# Nanobody variants against a Devosiaceae thioredoxin family protein

The binder covers a largely hydrophobic patch on a thioredoxin family protein from Devosiaceae, where the C-terminal helix lies beside a β-strand. Exposed backbone groups and charged side chains border the patch. None of the binders described here has been made or assayed, so all structures and binding effects are predictions.

Target sequence: MRLSRRLFLTLGVTAGAGLAAGAGLMRAASAQVVHYEYTPEILAEFAASGSPYIVNFWASWCTTCALQQRVIGELQAESQAYLNVPVIRVDWDRERQGELVARLAIPRRSTLVLMDGEEEISRLVAETRREAIEAMFTMAI

Starting nanobody (VHH) sequence: QLQLVESGGGLVQAGGSMRLSCAASRNIANYFAGWHRQAPGKQRELVAKIYYTRIYYADSVKGRFTISRDNTKNTVYLQMNSLKVEDTAVYYCAALDNQLVEWYWGQGTQVTVSS

Predicted starting complex, target first:
């Protein structure tokens, strides 16, 4: 796949104490999800890629979304295979009345949809449990 | 409710082969089906997964293990070739209902690879 990625710095944050920085740094790092920002062009590229991808309907003010981001960030930090699953983040405030939300019948922000090409494989609505979100990543790899 | 029952585990010499079977109590053709393993002191890890024509293998088993399924028998297989001591683990069959996002697990079968 030759899709260009937006520059995301997966910051290995060293908080001064190299070997002992794990839990605090991992929590801070896990708040940062590696993702693509939605455009119709980005979605079309991943739909043509032949590999599954996740579409994440999200808003910055959404507390359920924040919990989902924490879980996703932890999964990405723990597994290269999960990190390689594309996550396309869709700004709910901009897109809620747009074509994508209508076409996929998205009921609210905090929705995750696993796609393969144009086919929907699975979705999670307002789900924050690690077991459920990890199941979606397992389906994707 | 879905039941999964593994069979085929046991003791095998390094370099040998073994085939695991997982019998499902009903049709799982539209489920993700897979094998996970857990070695002593380690976390359970995904080994192989099949969903229709899509197949995943963990890097540690690529080229040595083959997952397959026979939907007429509701059975999923794991053919394990060129076994290594590090393949020693309890192997669990798993199915995942992608609509309900529900996992179903078998009881596990021990695979022991001796040098």
């Amino acid at each position: 796949m030759r899709l260009s990625r937006r520059l995301f710095l997966t910051l290995g944050v060293t908080a001064g104490a190299g070997l002992a920085a794990g839990a605090g740094l991992m929590r801070a790092a896990s708040a940062q999800v590696v993702h693509y920002e939605y455009t119709p062009e980005i979605l079309a590229e991943f739909a043509a890629s032949g590999s599954p991808y996740i579409v994440n309907f999200w808003a910055s003010w959404c507390t359920t979304c924040a919990l989902q981001q924490r879980v996703i960030g932890e999964l990405q930090a723990e597994s290269q295979a999960y990190l390689n699953v594309p996550v396309i983040r869709v700004d709910w405030d901009r897109e809620r009345q747009g074509e994508l939300v209508a076409r996929l019948a998205i009921p609210r922000r905090s929705t995750l949809v696993l796609m393969d090409g144009e086919e929907e494989i699975s979705r999670l609505v307002a789900e924050t449990r690690r077991e459920a979100i990890e199941a979606m990543f397992t389906m994707a790899i | 409710q879905l039941q999964l029952v593994e069979s085929g585990g046991g003791l095998v010499q390094a370099g040998g082969s073994m085939r695991l079977s997982c019998a499902a109590s009903r049709n799982i053709a539209n489920y993700f089906a897979g094998w996970h393993r857990q070695a002593p002191g380690k976390q359970r890890e995904l080994v192989a997964k099949i969903y229709y024509t899509r197949i995943y293998y963990a890097d540690s088993v690529k080229g040595r293990f083959t997952i397959s399924r026979d939907n007429t028998k509701n059975t999923v297989y794991l053919q394990m070739n060129s076994l290594k001591v590090e393949d020693t683990a309890v192997y669990y069959c798993a199915a995942l209902d992608n609509q309900l996002v529900e996992w179903y697990w078998g009881q596990g079968t021990q695979v022991t690879v001796s040098s």

Numbering is sequential along each chain and follows no antibody scheme.

In the starting model, the binder's Phe32, Leu96, Val101 and Trp103 cover the target's strand (Ile121, Leu124) and helix (Ala132, Ala135, Thr138, Met139), while binder Asn98 hydrogen-bonds to the strand. The binder's Leu46, Lys49 and Tyr56 meet the target's last residue, Ile141, and binder Arg54 pairs with target Asp116.

Each trial edits the best design so far, called the reference, and is compared with it. The starting design is the first reference.

## Trial 1: Gly29 and Leu101

With glycine in place of Ala29 and leucine in place of Val101, predicted binding is greatly reduced. Binder Ala29 has no stable target contact, whereas Val101 rests on target Leu124 and Ala132. Glycine may loosen CDR1, or leucine may fit less well, but the variant cannot be placed reliably on the target.

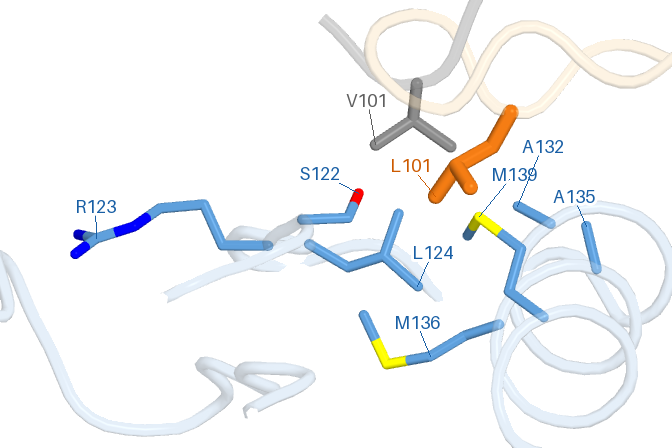
Leucine (orange) in place of Val101 (gray), with target residues including Leu124, Ala132 and Met139 in blue. The close-ups each come from a single predicted structure, whose polar contacts are dashed; a bond that most other predictions lack is treated as absent in the text.

## Trial 2: Val49 and Asn56

Valine in place of Lys49 and asparagine in place of Tyr56 make predicted affinity fall sharply. In the reference, the lysine hydrogen-bonds to the backbone of target Thr138, Met139 and Ile141, and the tyrosine lies against that isoleucine. No dependable binding mode emerges, plausibly because valine's side chain cannot donate hydrogen bonds and asparagine offers little nonpolar surface.

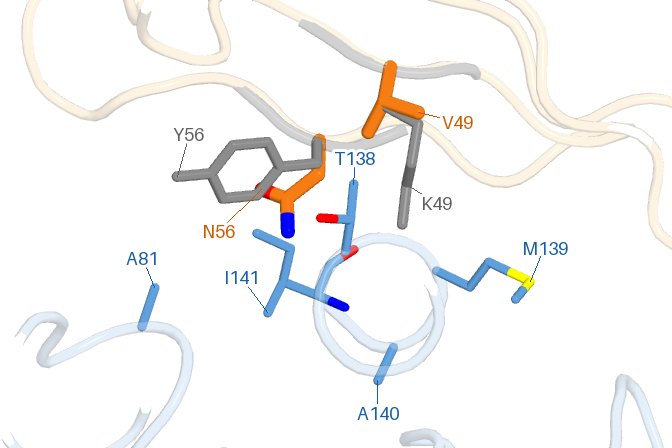
Valine in place of Lys49 and asparagine in place of Tyr56, near target Thr138, Met139 and Ile141.

## Trial 3: Trp32 and Gly54

The variant with tryptophan in place of Phe32 and glycine in place of Arg54 underperforms badly in silico. Its position on the target is uncertain. Glycine cannot keep arginine's salt bridge to target Asp116 or its hydrogen bond to the target's Gly50 backbone. Tryptophan may also crowd the spot where phenylalanine meets target Ile121 and Met139.

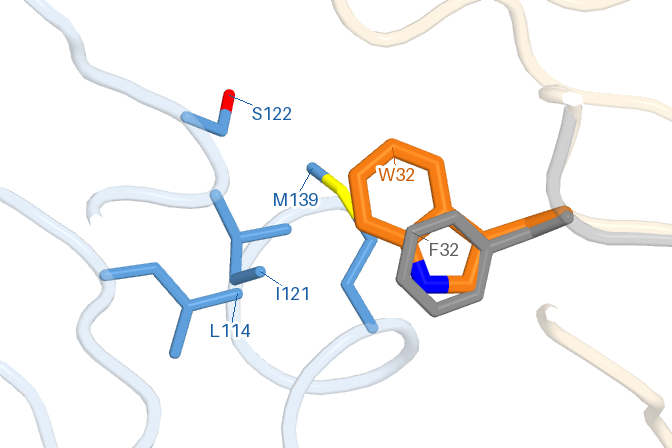
Tryptophan in place of Phe32, near target Leu114, Ile121 and Met139.

## Trial 4: Tyr54 and Ile101

Tyrosine in place of Arg54, together with isoleucine in place of Val101, is predicted to be very damaging. Tyrosine has no positive charge to offer target Asp116, and isoleucine adds bulk where valine touches target Leu124 and Ala132. Either could matter, and the modelled complex is too uncertain to tell.

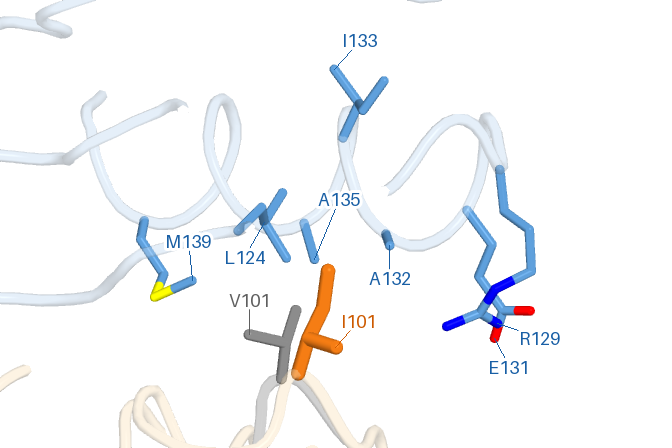
Isoleucine in place of Val101, near target Leu124, Ala132 and Ala135.

## Trial 5: Ala98 and Leu101

Alanine in place of Asn98 and leucine in place of Val101 are predicted to destabilize the complex severely. The asparagine touches target Met139 and hydrogen-bonds to the backbone of target Ile121, while its own backbone bonds to target Ser122. No reliable pose results. Losing the amide may loosen CDR3's hold on the strand, though the leucine could equally be responsible.

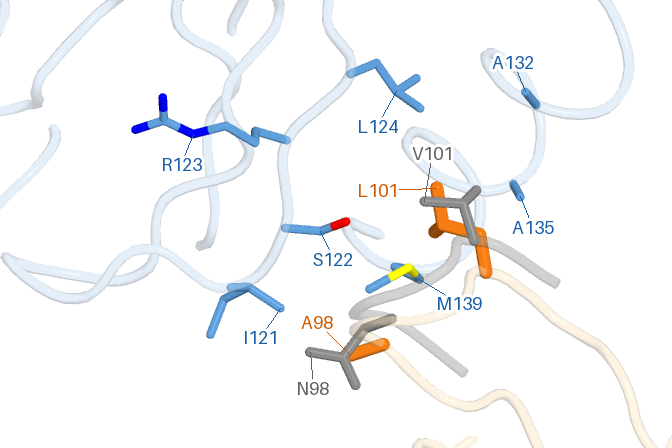
Alanine in place of Asn98 and leucine in place of Val101, near target Ile121, Ser122 and Leu124.

## Trial 6: Tyr32 and Ala98

With tyrosine in place of Phe32 and alanine in place of Asn98, predicted affinity falls steeply. Both original residues contact target Ile121 and Met139, so the edits alter the same part of the interface, adding a hydroxyl and removing an amide. The variant's own contacts cannot be assigned with confidence.

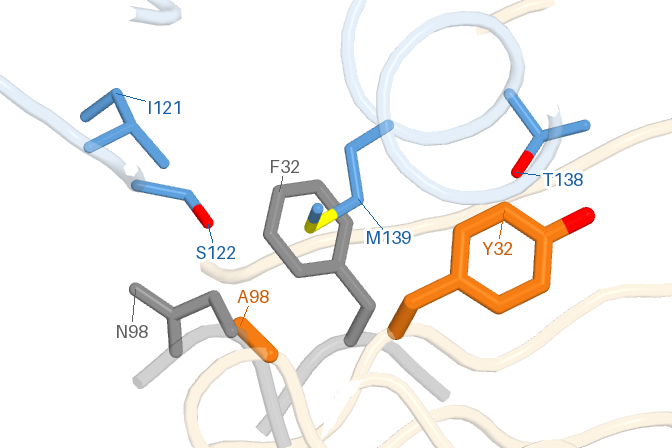
Tyrosine in place of Phe32 and alanine in place of Asn98, near target Ile121, Ser122 and Met139.

## Trial 7: Tyr32 and Pro98

With tyrosine in place of Phe32 and proline in place of Asn98, predicted binding is improved, and both edits enter the reference. Tyrosine keeps the ring contacts with target Ile121 and Met139 and adds a hydrogen bond to that methionine's backbone. Proline retains only the backbone bond to target Ser122.

This variant differs from the previous one only at position 98, so proline is clearly favored over alanine here. Its ring restricts the backbone and may hold CDR3 in a shape that suits the strand.

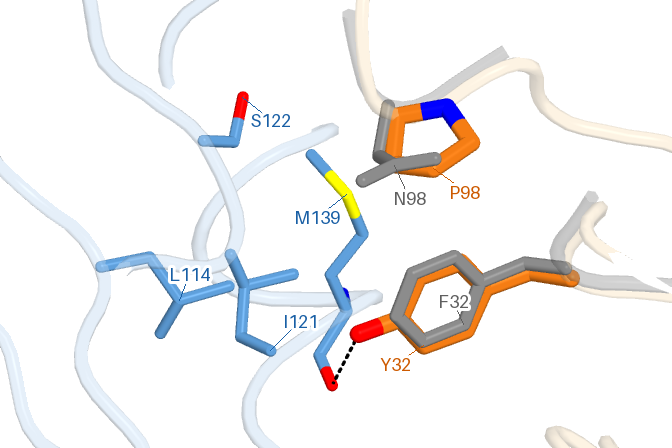
Tyrosine in place of Phe32 and proline in place of Asn98, near target Ile121, Ser122 and Met139.

## Trial 8: Leu54 and Asn98

Leucine in place of Arg54 and asparagine in place of Pro98 greatly reduce predicted binding. The reference's arginine reaches target Gly50, Pro52 and Asp116, and leucine cannot reproduce its polar bonds. Restoring asparagine may also make CDR3 more flexible, although there is no trustworthy pose in which to check either idea.

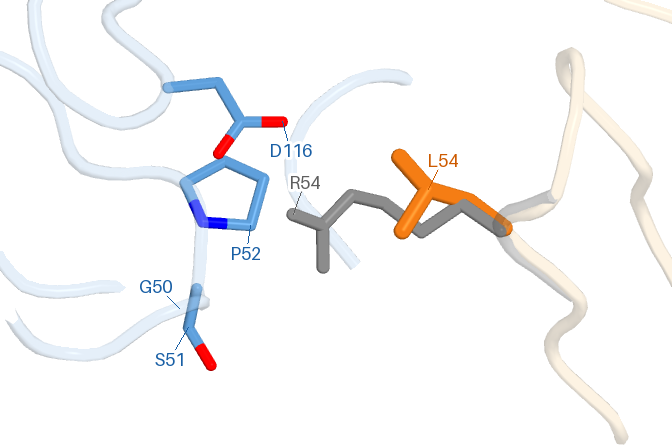
Leucine in place of Arg54, near target Gly50, Pro52 and Asp116.

## Trial 9: Ile56 and Val98

Isoleucine in place of Tyr56, paired with valine in place of Pro98, is predicted to be highly damaging. The binder finds no convincing placement. Isoleucine may cover target Ile141 less well than a flat ring does, and valine lacks the constraint that may position the backbone bond to target Ser122.

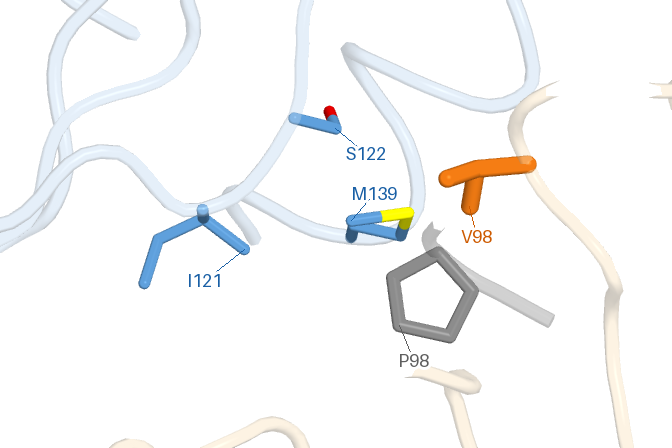
Valine in place of Pro98, near target Ile121, Ser122 and Met139.

## Trial 10: Asp30 and Tyr103

The variant with aspartate in place of Asn30 and tyrosine in place of Trp103 underperforms in silico. Binder position 30 makes no lasting contact in either form. Tryptophan spans target Ala135 and Thr138, whereas the smaller tyrosine reaches only the alanine. Binder Tyr32 also loses target Ile121, so thinner packing is a likely cause.

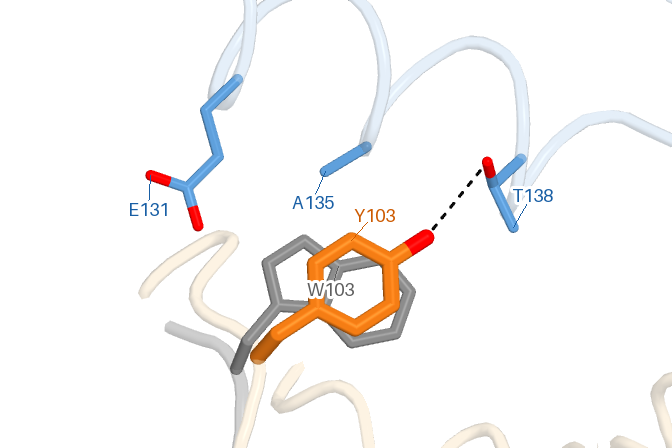
Tyrosine in place of Trp103, near target Glu131, Ala135 and Thr138.

## Trial 11: Phe32 and Arg52

With phenylalanine in place of Tyr32 and arginine in place of Tyr52, predicted affinity rises sharply, and this variant becomes the reference. Binder Tyr52, in CDR2, has no steady partner, but arginine forms a salt bridge with target Glu119. Phenylalanine gives up the hydroxyl's hydrogen bond while staying against target Ile121 and Met139, and binder Tyr51 gains contact with that isoleucine. The new charge pair is the likeliest explanation, though neither edit is tested alone.

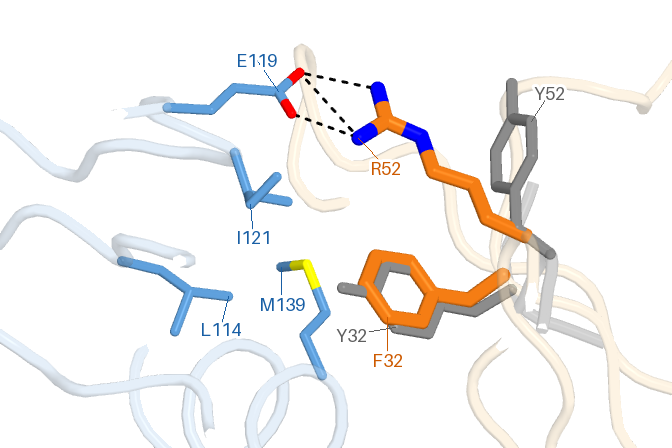
Phenylalanine in place of Tyr32 and arginine in place of Tyr52, near target Glu119, Ile121 and Met139.

## Trial 12: Asn54 and Leu101

Asparagine in place of Arg54 and leucine in place of Val101 are predicted to destabilize the complex greatly. Asparagine still touches target Pro52 but loses the bonds to target Gly50 and Asp116. Leucine keeps target Leu124 while trading the helix's Ala132 and Met139 for Ala135 and Met136.

Elsewhere, binder Phe32 loses target Ile121, and binder Lys49 loses its bond to target Thr138. New packing by the binder's Tyr56 and Pro98 apparently does not compensate.

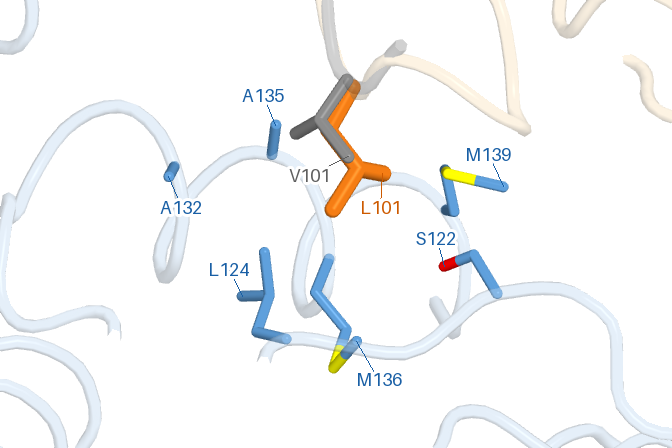
Leucine in place of Val101, near target Leu124, Ala135 and Met136.

## Trial 13: Tyr32 and Trp98

Tyrosine in place of Phe32 and tryptophan in place of Pro98 leave predicted binding much reduced. The reference's proline sits against target Ile121 and bonds through its backbone to target Ser122. The variant has no well-defined pose. Since an earlier reference accommodates Tyr32, suspicion falls mainly on the bulky tryptophan and the loss of proline's rigidity.

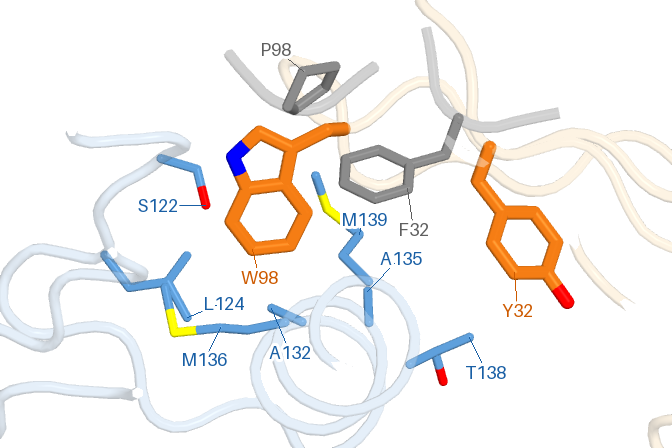
Tyrosine in place of Phe32 and tryptophan in place of Pro98, with target Ser122, Leu124 and Met139.

## Trial 14: Phe54 and Phe56

With phenylalanine in place of both Arg54 and Tyr56, the design underperforms by a wide margin in silico. Binder Phe54 lies against target Pro52 and Asp116, and binder Phe56 against target Ala81 and Ile141. Binder Arg52 even picks up a salt bridge to target Asp116. These contacts seem a poor substitute for Arg54's polar bonds, although the missing Tyr56 hydroxyl may contribute.

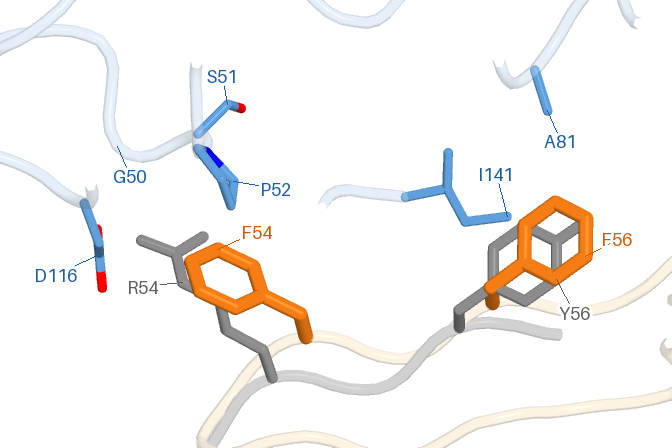
Phenylalanine in place of Arg54 and Tyr56, near target Pro52, Ala81, Asp116 and Ile141.

## Trial 15: Met33 and Lys99

Methionine in place of Ala33 and lysine in place of Gln99 are predicted to be advantageous, and both are carried forward. Neither position contacts the target steadily, before or after, so direct contacts do not explain the gain. Binder Pro98 now reaches target Met139, which may reflect an indirect adjustment of CDR3.

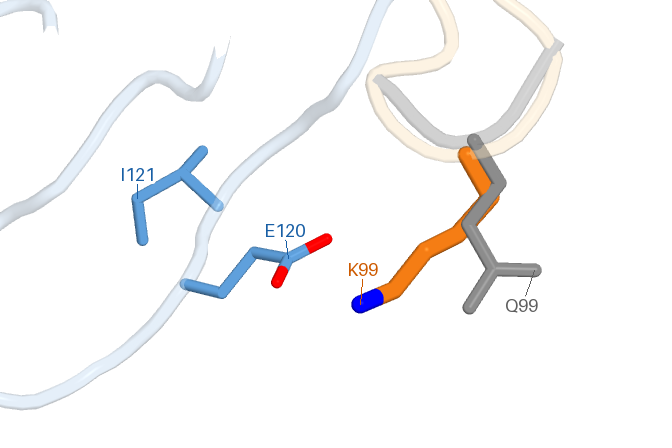
Lysine in place of Gln99, with target Glu120 and Ile121.

## Trial 16: Ser51 and Glu99

With serine in place of Tyr51 and glutamate in place of Lys99, predicted affinity falls far below the reference's. The tyrosine only grazes target Ile121, and neither new residue has a steady partner. Yet binder Pro98 loses its packing against target Ile121 and Met139, and binder Val101 also parts from that methionine. The tyrosine may support the binding loops, or glutamate may be repelled by acidic target residues nearby.

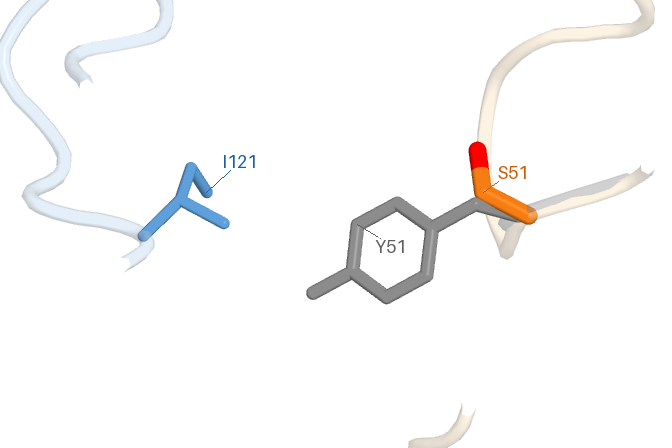
Serine in place of Tyr51, with target Ile121.

## The final design: Met33, Arg52, Pro98 and Lys99

The best design overall comes from trial 15 and far outperforms the start in silico. It has methionine in place of Ala33, arginine in place of Tyr52, proline in place of Asn98 and lysine in place of Gln99. Its interface is modelled with confidence.

Final sequence: QLQLVESGGGLVQAGGSMRLSCAASRNIANYFMGWHRQAPGKQRELVAKIYRTRIYYADSVKGRFTISRDNTKNTVYLQMNSLKVEDTAVYYCAALDPKLVEWYWGQGTQVTVSS

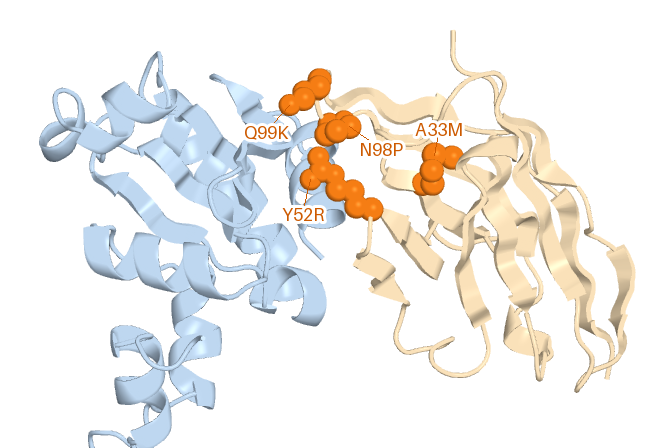
The final complex, with the target in pale blue, the binder in pale orange and the side chains that differ from the start as orange spheres.

## What this target wants from a binder

The predictions favor a closely fitted hydrophobic center with positive charges at its edge. Because the edits come in pairs, most preferences at single positions are inferences.

In the center, the favored binder has an aromatic ring at position 32 over target Ile121 and Met139, and a rigid proline at 98 beside the strand. Its Leu96, compact Val101 and broad Trp103 line the helix, and its Tyr56 covers target Ile141.

At the edge, the models favor long basic side chains in CDR2: Lys49 for the target's C-terminal backbone, Arg52 for target Glu119, and Arg54 for target Asp116 and Gly50. The binder's Met33 and Lys99 appear helpful as a pair, probably indirectly.

The clearest thing to avoid is an uncharged residue at binder position 54, since every variant with one has much lower predicted affinity. The predictions also disfavor variants with larger side chains at 101, with alanine, valine or tryptophan at 98, or without a ring at 56. Positions with little direct contact, such as 51 and 99, also call for care, because edits there can disturb modelled packing elsewhere.